# A nanobody interface with RNA polymerase subunit sigma-70

The target was RNA polymerase subunit sigma-70 from the PVC group: MSQADDSQTDLELIALINDGDQYAFTTLYNRYKDWVVGLAYRFTGHHDDALDVMQETFSYLVRKFPGFELTAQMTTFLYPAVRNLSIAARKKRQRATSGEENFDLFAESEAGGDPDRDEFASLLKSLSDNHREILLMRFVDDMTQPEISEALDLPLGTVKSRLHHAVQAVKNSPAAMKLMDQG

The starting nanobody, numbered sequentially along its chain, was: QVQLQESGGGLVQAGGSLRLSCAVSGSLFSLYTFGWYRQAPGKQREFVASIDDDDDTKYRDSVKGRFTISRDNAKNTVYLQMNSLKPEDTAVYYCNAWEVIVDPPISFQQYWGQGTQVTVSS

Predicted structure:
């Protein structure tokens, strides 16, 4: 019946799906769904929109089969799809509520009950969208600089420079001074 | 629910051509992704070609440029035109339909035909 399980690599699962295995896609879906929802929420700020983006992302992925060839890490492949779908969802919500197309790349997050997370959220808000995105990709999503380069379609040198400047902006921010004093 | 019946197989000399047909029952033909798979004796079934509902096609590397998948929505039929056939193309060829299940969690359901034998003599 199915040979798929969570011990198999992404490439092994994809080969099974391409050869007609009925269950390997569910393993792949379950492996990445929580990461996709979390990423979509960072862009949209609305849990219902993040769930819709997650469904659209996996609808996009499943329609690549059969015959799909993965040439990068799965997160590298999925990142631009989630980003683009999330931006579209935010623009649609903003148009429906205000009729204006004012748009920051990232949604405002609700303040949590954890003071350290609130200060971290403030720190992230103090950064430019480009600095915030690359920091989150590197340190939350665990993407390497070459993976970020591919996912954002940026030269590697640009990724290195942008990450360097983003880290410097963090080190020099007033919110970072507060976090270091608490630490 | 969806039924698929392949035809057009047979014996052909190397370098020759065959056209496989897959008759598909059901009212939702235009919404499915269709594929051709093949299985030689003692080997695992392998992907050959697919065509989605936007008519985008994909091919196994070993058949690119020689095989063409197509579909006719008016006749509810999927085709595989096989040119420049080689002995290694010898197999039972299966038509397959993919139904994407959009209700969470995202998944798919497959429907298979009975297969048609293609034999390529050297």
């Amino acid at each position: 019946m199915s040979q798929a399980d969570d011990s198999q690599t992404d490439l092994e699962l994809i080969a099974l799906i391409n050869d007609g295995d009925q269950y390997a896609f569910t393993t792949l879906y379950n492996r990445y769904k929580d990461w996709v929802v979390g990423l979509a929420y960072r862009f949209t700020g609305h849990h219902d929109d993040a769930l819709d983006v997650m469904q659209e992302t996996f609808s996009y992925l499943v329609r690549k089969f059969p015959g799909f060839e993965l040439t990068a890490q799965m997160t590298t492949f999925l990142y631009p799809a989630v980003r683009n779908l999330s931006i579209a969802a935010r623009k649609k919500r903003q148009r429906a509520t205000s009729g204006e197309e004012n748009f920051d790349l990232f949604a405002e997050s609700e303040a949590g009950g954890d003071p350290d997370r609130d200060e971290f959220a403030s720190l992230l808000k103090s950064l430019s969208d480009n600095h915030r995105e690359i920091l989150l990709m590197r340190f939350v999503d665990d993407m390497t600089q070459p993976e970020i380069s591919e996912a954002l379609d940026l030269p590697l040198g640009t990724v290195k420079s942008r990450l360097h400047h983003a880290v410097q902006a963090v080190k020099n921010s007033p919110a970072a001074m507060k976090l270091m004093d608490q630490g | 629910q969806v039924q698929l019946q392949e035809s057009g197989g047979g014996l052909v000399q190397a370098g020759g051509s065959l056209r496989l047909s897959c008759a598909v029952s059901g009212s939702l033909f235009s919404l499915y992704t269709f594929g051709w798979y093949r299985q030689a004796p003692g080997k695992q079934r392998e992907f050959v070609a697919s065509i989605d509902d936007d008519d985008d096609t994909k091919y196994r590397d070993s058949v690119k440029g020689r095989f063409t998948i197509s579909r006719d929505n008016a006749k509810n039929t999927v085709y595989l035109q096989m040119n420049s056939l080689k002995p290694e193309d010898t197999a039972v060829y299966y038509c397959n339909a993919w139904e994407v299940i959009v209700d969470p969690p995202i998944s798919f359901q497959q429907y298979w035909g009975q297969g048609t034998q293609v034999t390529v003599s050297s």

All structures and binding effects here were computed, and none was tested experimentally.

## The CDR3 loop and its CDR2 neighbors

The first variant, W98V with I106S, ranked far lower than the starting design, which was the initial baseline. In the binder's CDR3, W98 had rested against target I17, F65 and P66, and I106 against F25, Y29, Q55, F58 and V62. The variant could not be placed reliably, perhaps because both changes removed nonpolar surface.

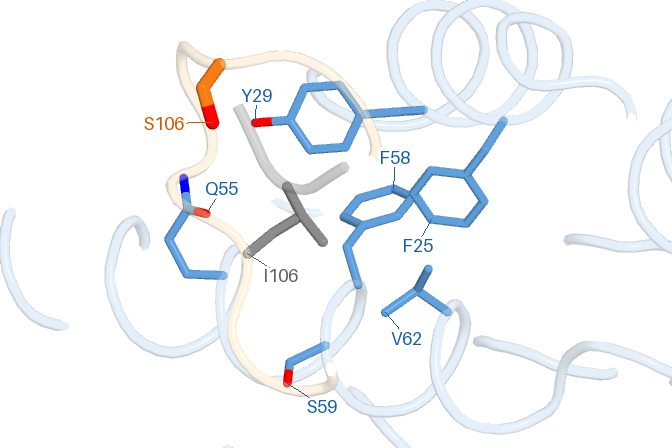
I106S overlaid on the baseline pose near target F25, F58 and V62, with the old side chain gray, the new one orange and target residues blue. These views use one predicted model apiece and draw its polar contacts as dashes; a bond that most other predictions lack is treated as absent in the text.

K58E with V100E was predicted to diminish binding greatly. Binder K58, in CDR2, had hydrogen-bonded to the backbone of target K64, while V100 in CDR3 had touched target V62 and R63. No dependable arrangement emerged. Glutamate cannot donate lysine's hydrogen bond and is costly to bury, so either change may have contributed.

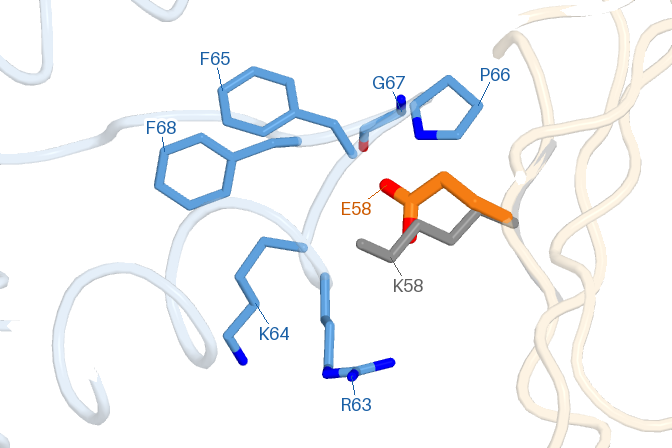
K58E overlaid on the baseline pose near target K64 and G67.

Predicted affinity was lower with the CDR3 changes P104G and F108L. Binder P104 had met target Q55, and F108 had covered target I17, Q22, F25 and V62. The new geometry was uncertain, but glycine may have loosened the loop, and leucine offered less surface than the ring.

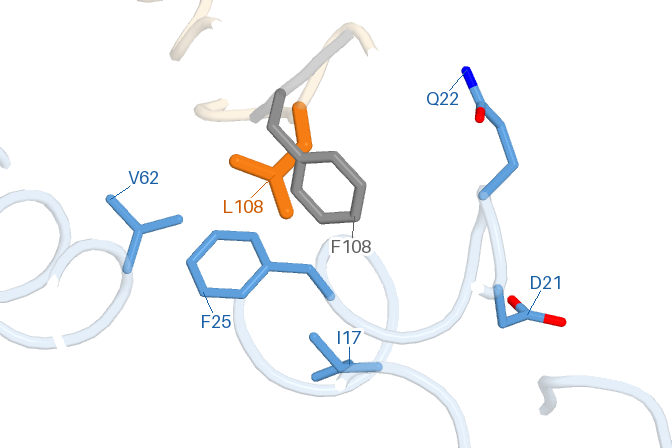
F108L beside target I17, Q22, F25 and V62.

D53L with I106H ranked lower. Binder D53, in CDR2, had lacked a consistent partner, whereas I106 had sat among the target's aromatic rings. Polar histidine plausibly suited that site poorly, although the model settled on no clear binding mode.

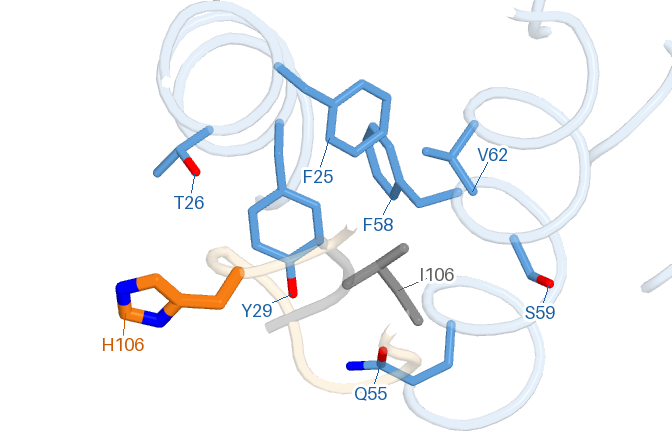
I106H overlaid on the baseline pose near target F25, Y29 and F58.

Pairing P104L with I106R was predicted to destabilize the complex. Both original residues had touched target Q55, and their replacements could not be located with confidence. Arginine may have brought an unpaired charge into the largely nonpolar patch around target F25 and F58.

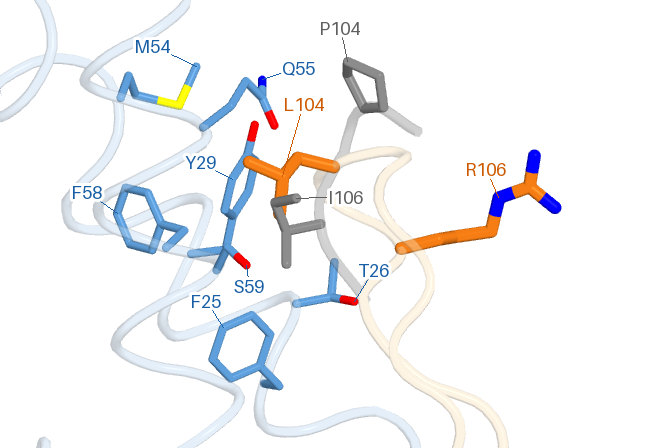
I106R and P104L overlaid on the baseline pose near target Y29, Q55 and F58.

With K58L and F108H, the modelled interface deteriorated sharply, leaving the binder's placement unresolved. Leucine's side chain could not replace the hydrogen bond to target K64, and histidine was probably a poorer partner than phenylalanine for target I17 and F25.

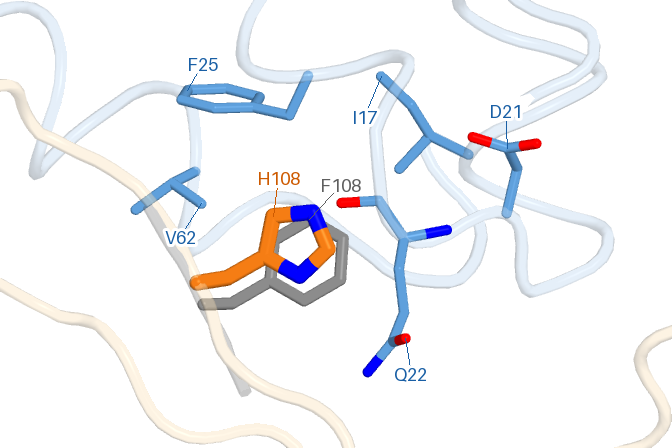
F108H beside target I17, Q22 and F25.

V100W with P105W ranked lower. These compact CDR3 residues had leaned on the target, V100 on V62 and R63, and P105 on Y29. Two bulky rings may have crowded the loop, but there was no trustworthy structure to confirm this.

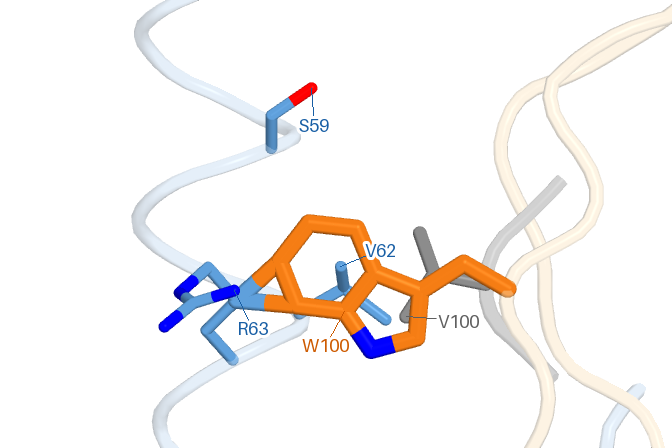
V100W beside target S59, V62 and R63.

K58T with P104Y lowered predicted affinity. Binder T58 lost the bond to target K64 and only grazed G67, while binder S50 lost its hydrogen bond to the backbone of target P66. In CDR3, Y104 reached target M54 and the D103 backbone bonded to target Q55, apparently without making up for the CDR2 losses.

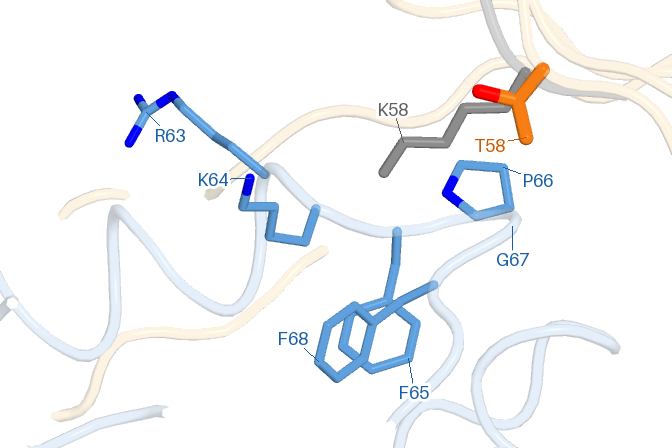
K58T beside target K64, P66 and G67.

## CDR1, CDR2 and the CDR3 tip

Y32N with I106V ranked higher and became the baseline. Binder position 32, in CDR1, made no lasting contact before or after. V106 kept target F25, Q55, F58 and V62 but gave up Y29. Valine preserved the branched, nonpolar character that serine, histidine and arginine lacked, which may explain why it was tolerated. The contacts did not explain the gain itself.

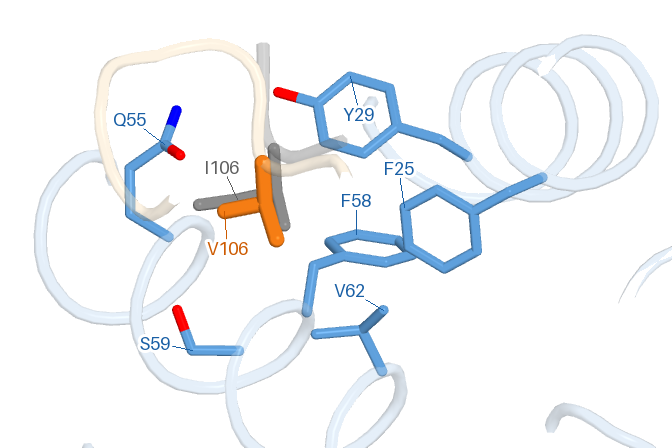
I106V beside target F25, Y29, F58 and V62.

K58T with F108H was predicted to diminish binding. Binder T58 again lost the bond to target K64. H108 retained target Q22, F25 and V62, but lost the contacts with I17, G20 and D21 and the backbone bond to Q22 that F108 made in this baseline. Both sites thus seemed less well held, although binder V106 regained target Y29.

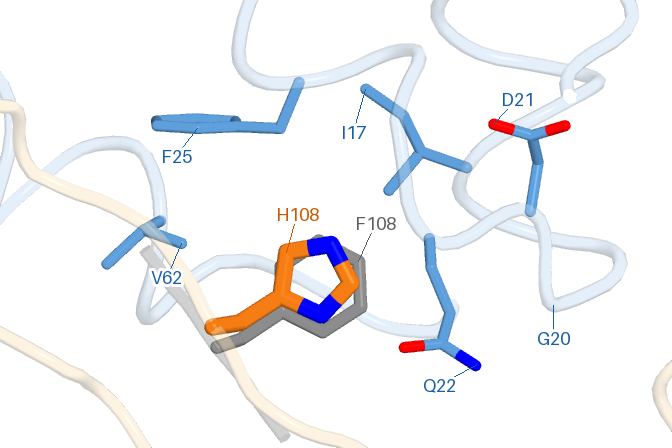
F108H beside target I17, G20, D21 and Q22.

Predicted affinity was far lower for K58L with F108T, and the complex had no well-defined arrangement. The likely costs were a hydrogen-bond donor at binder position 58 and, at 108, a broad ring whose surface threonine could not match.

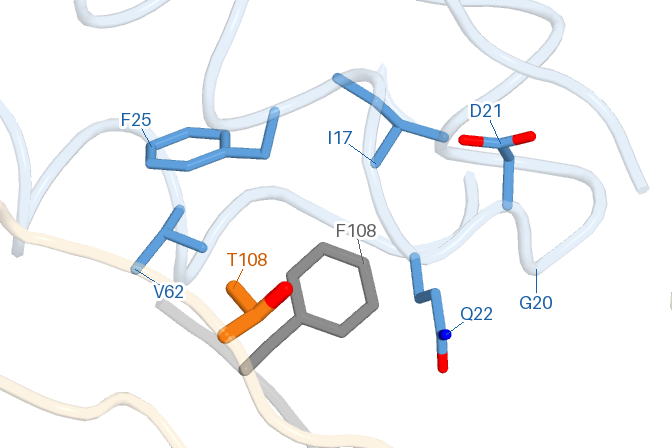
F108T beside target I17, Q22 and F25.

W98I with P104N was predicted to destabilize the complex severely. Binder P104 had only brushed target Q55, but W98 had contacted target I17, F65 and P66 and hydrogen-bonded to the V62 backbone. The variant's contacts were indeterminate. Losing tryptophan's ring and its NH donor seemed the likelier cause, though that change was never tested alone.

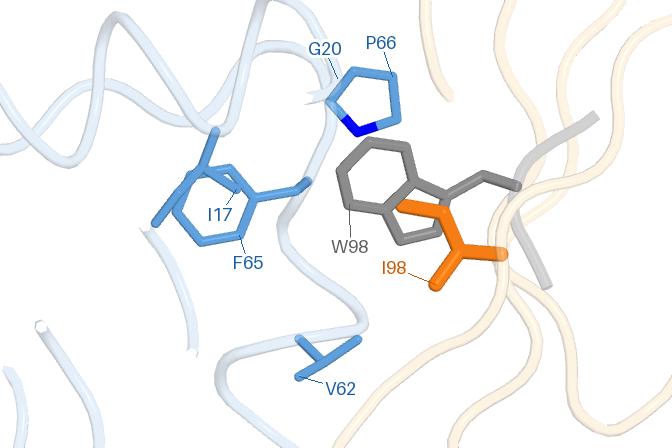
W98I beside target I17, V62, F65 and P66.

P105R with S107G ranked lower. Binder R105 stayed against target Y29 and added a backbone hydrogen bond to T26, and binder P104 also reached Y29. G107, like the serine before it, scarcely met target F25 and V62. However, binder V106 lost target Q55 and F58, suggesting that a more flexible CDR3 had shifted.

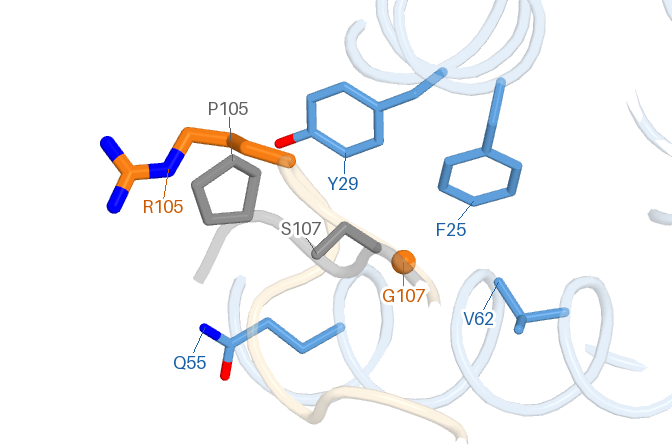
P105R and S107G beside target F25, Y29, Q55 and V62.

## The target surfaces around Q22 and G67

F34L with S107W was predicted to boost binding, and both changes were carried forward. Binder position 34, in CDR1, had no regular target partner in either form. W107 lay against target F25, T26 and Y29, hydrogen-bonded to T26 and used its backbone to bond to Q22, probably exploiting surface that serine had left open.

Elsewhere, binder T33 reached target P66, V102 reached target S59, and W98 bonded to the backbone of target F65. Binder S50, P105 and V106 each lost a packing contact.

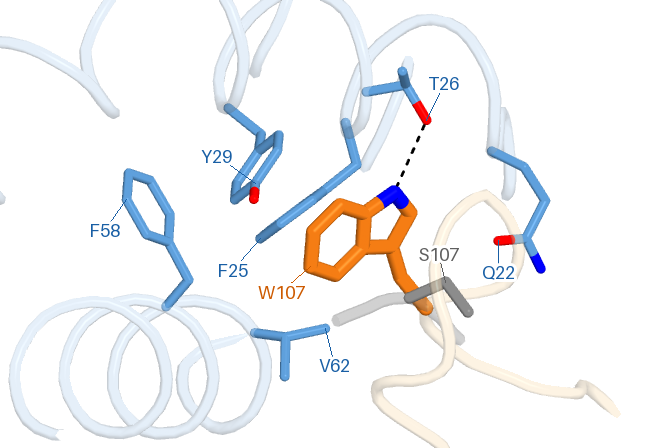
S107W beside target Q22, F25, T26 and Y29.

With K58H and F108W, the modelled interface improved, making this variant the baseline. Binder H58 hydrogen-bonded to the target backbone at G67 instead of K64. W108 kept its predecessor's contacts and added target D21 and F25. Framework residues Y37 and F47 gained contacts with target D19, and binder W107 reached target V62. Both the new bond and the larger ring may have helped, but their effects were not separated.

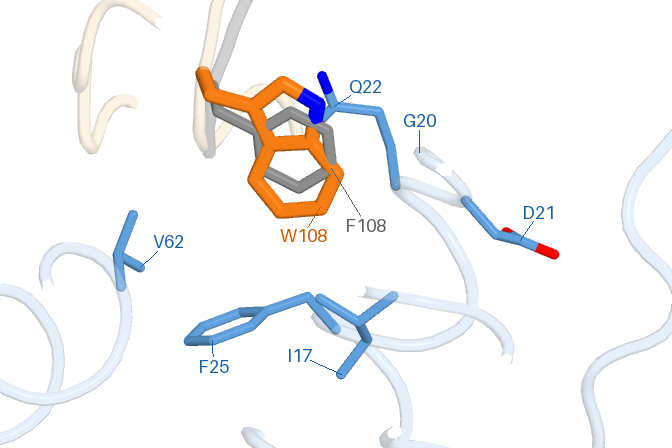
F108W beside target I17, D21, Q22 and F25.

T33I with H58Q gave lower predicted affinity. In CDR1, position 33 exchanged target P66 for R63, while binder Q58 touched target G67 without bonding to it. Binder Y37 lost its contact with target D19, and W98 its bond to target F65. A new salt bridge from binder D53 to target R63 apparently did not compensate.

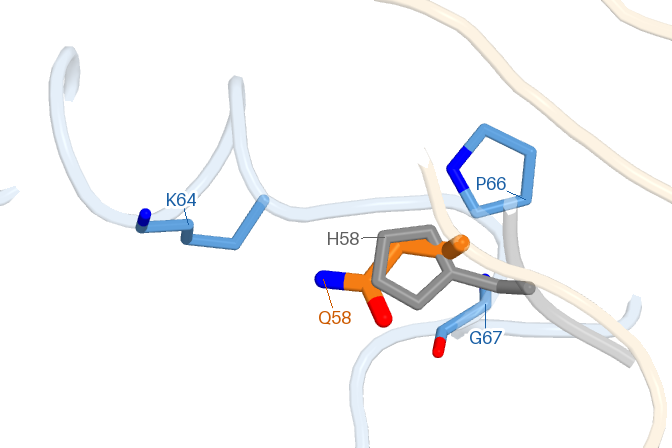
H58Q beside target K64, P66 and G67.

H58I with W108T ranked far lower, and no convincing complex was modelled. Isoleucine could not supply histidine's hydrogen bond to target G67, and threonine was presumably too small to span the target surface from I17 to F25.

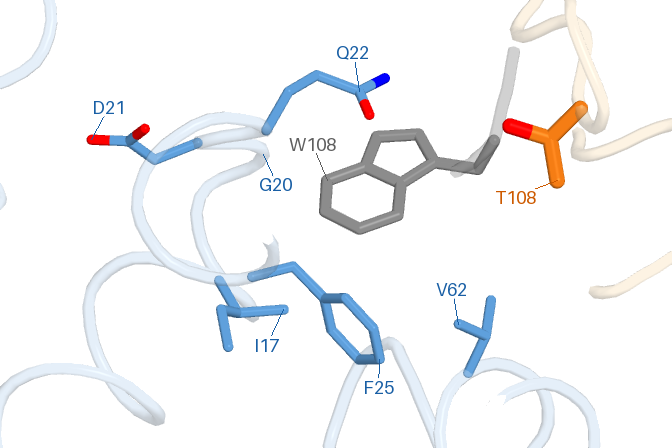
W108T overlaid on the baseline pose near target I17, Q22 and F25.

W107S with W108F, which restored two starting residues, was predicted to diminish binding. Binder S107 only skimmed target F25 and V62, and F108 lost target I17 and D21 while gaining V62. Neighboring contacts shifted too, with binder V106 returning to target F25 and F58 and W98 losing its bond to target F65. Because binder L34 and H58 stayed in place, this comparison supported the two tryptophans as a pair.

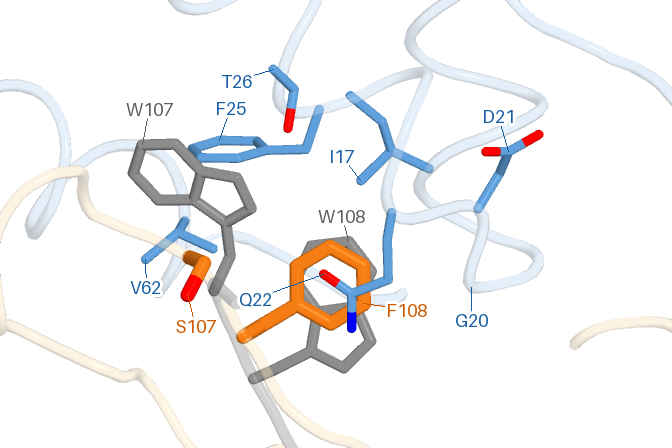
W108F and W107S beside target I17, Q22, F25 and T26.

## The whole interface

The best design carried Y32N, F34L, K58H, I106V, S107W and F108W, had a confidently modelled interface and ranked far higher than the start: QVQLQESGGGLVQAGGSLRLSCAVSGSLFSLNTLGWYRQAPGKQREFVASIDDDDDTHYRDSVKGRFTISRDNAKNTVYLQMNSLKPEDTAVYYCNAWEVIVDPPVWWQQYWGQGTQVTVSS

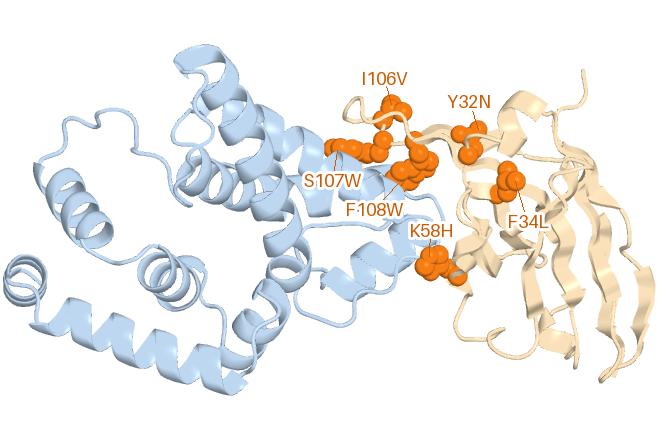
The final complex, with the target pale blue, the binder pale orange and side chains that differ from the start as orange spheres.

The predictions favored large aromatic side chains at three CDR3 positions: W98 against target F65 and P66, W107 against target F25, T26, Y29 and V62, and W108 across target I17, G20, D21, Q22 and F25. Compact valines at binder positions 100 and 102 covered the surface around target V62. A branched, nonpolar residue was preferred at 106, although it had no steady contact in the final model.

They also favored hydrogen bonds to the target backbone, from binder Y37 to N18, S50 to P66, H58 to G67 and W98 to F65. In the framework, F47 rested on target P66 and G67, and binder K64 formed a salt bridge with target E69, which also lay near the like charge of binder D61.

The predictions argued against shrinking the rings at binder positions 98 and 108, putting polar or charged residues at 106, adding charge or bulk at 100, replacing the prolines at 104 and 105, and losing the hydrogen bond at 58. Since every variant carried two changes, these preferences at single positions remained inferences.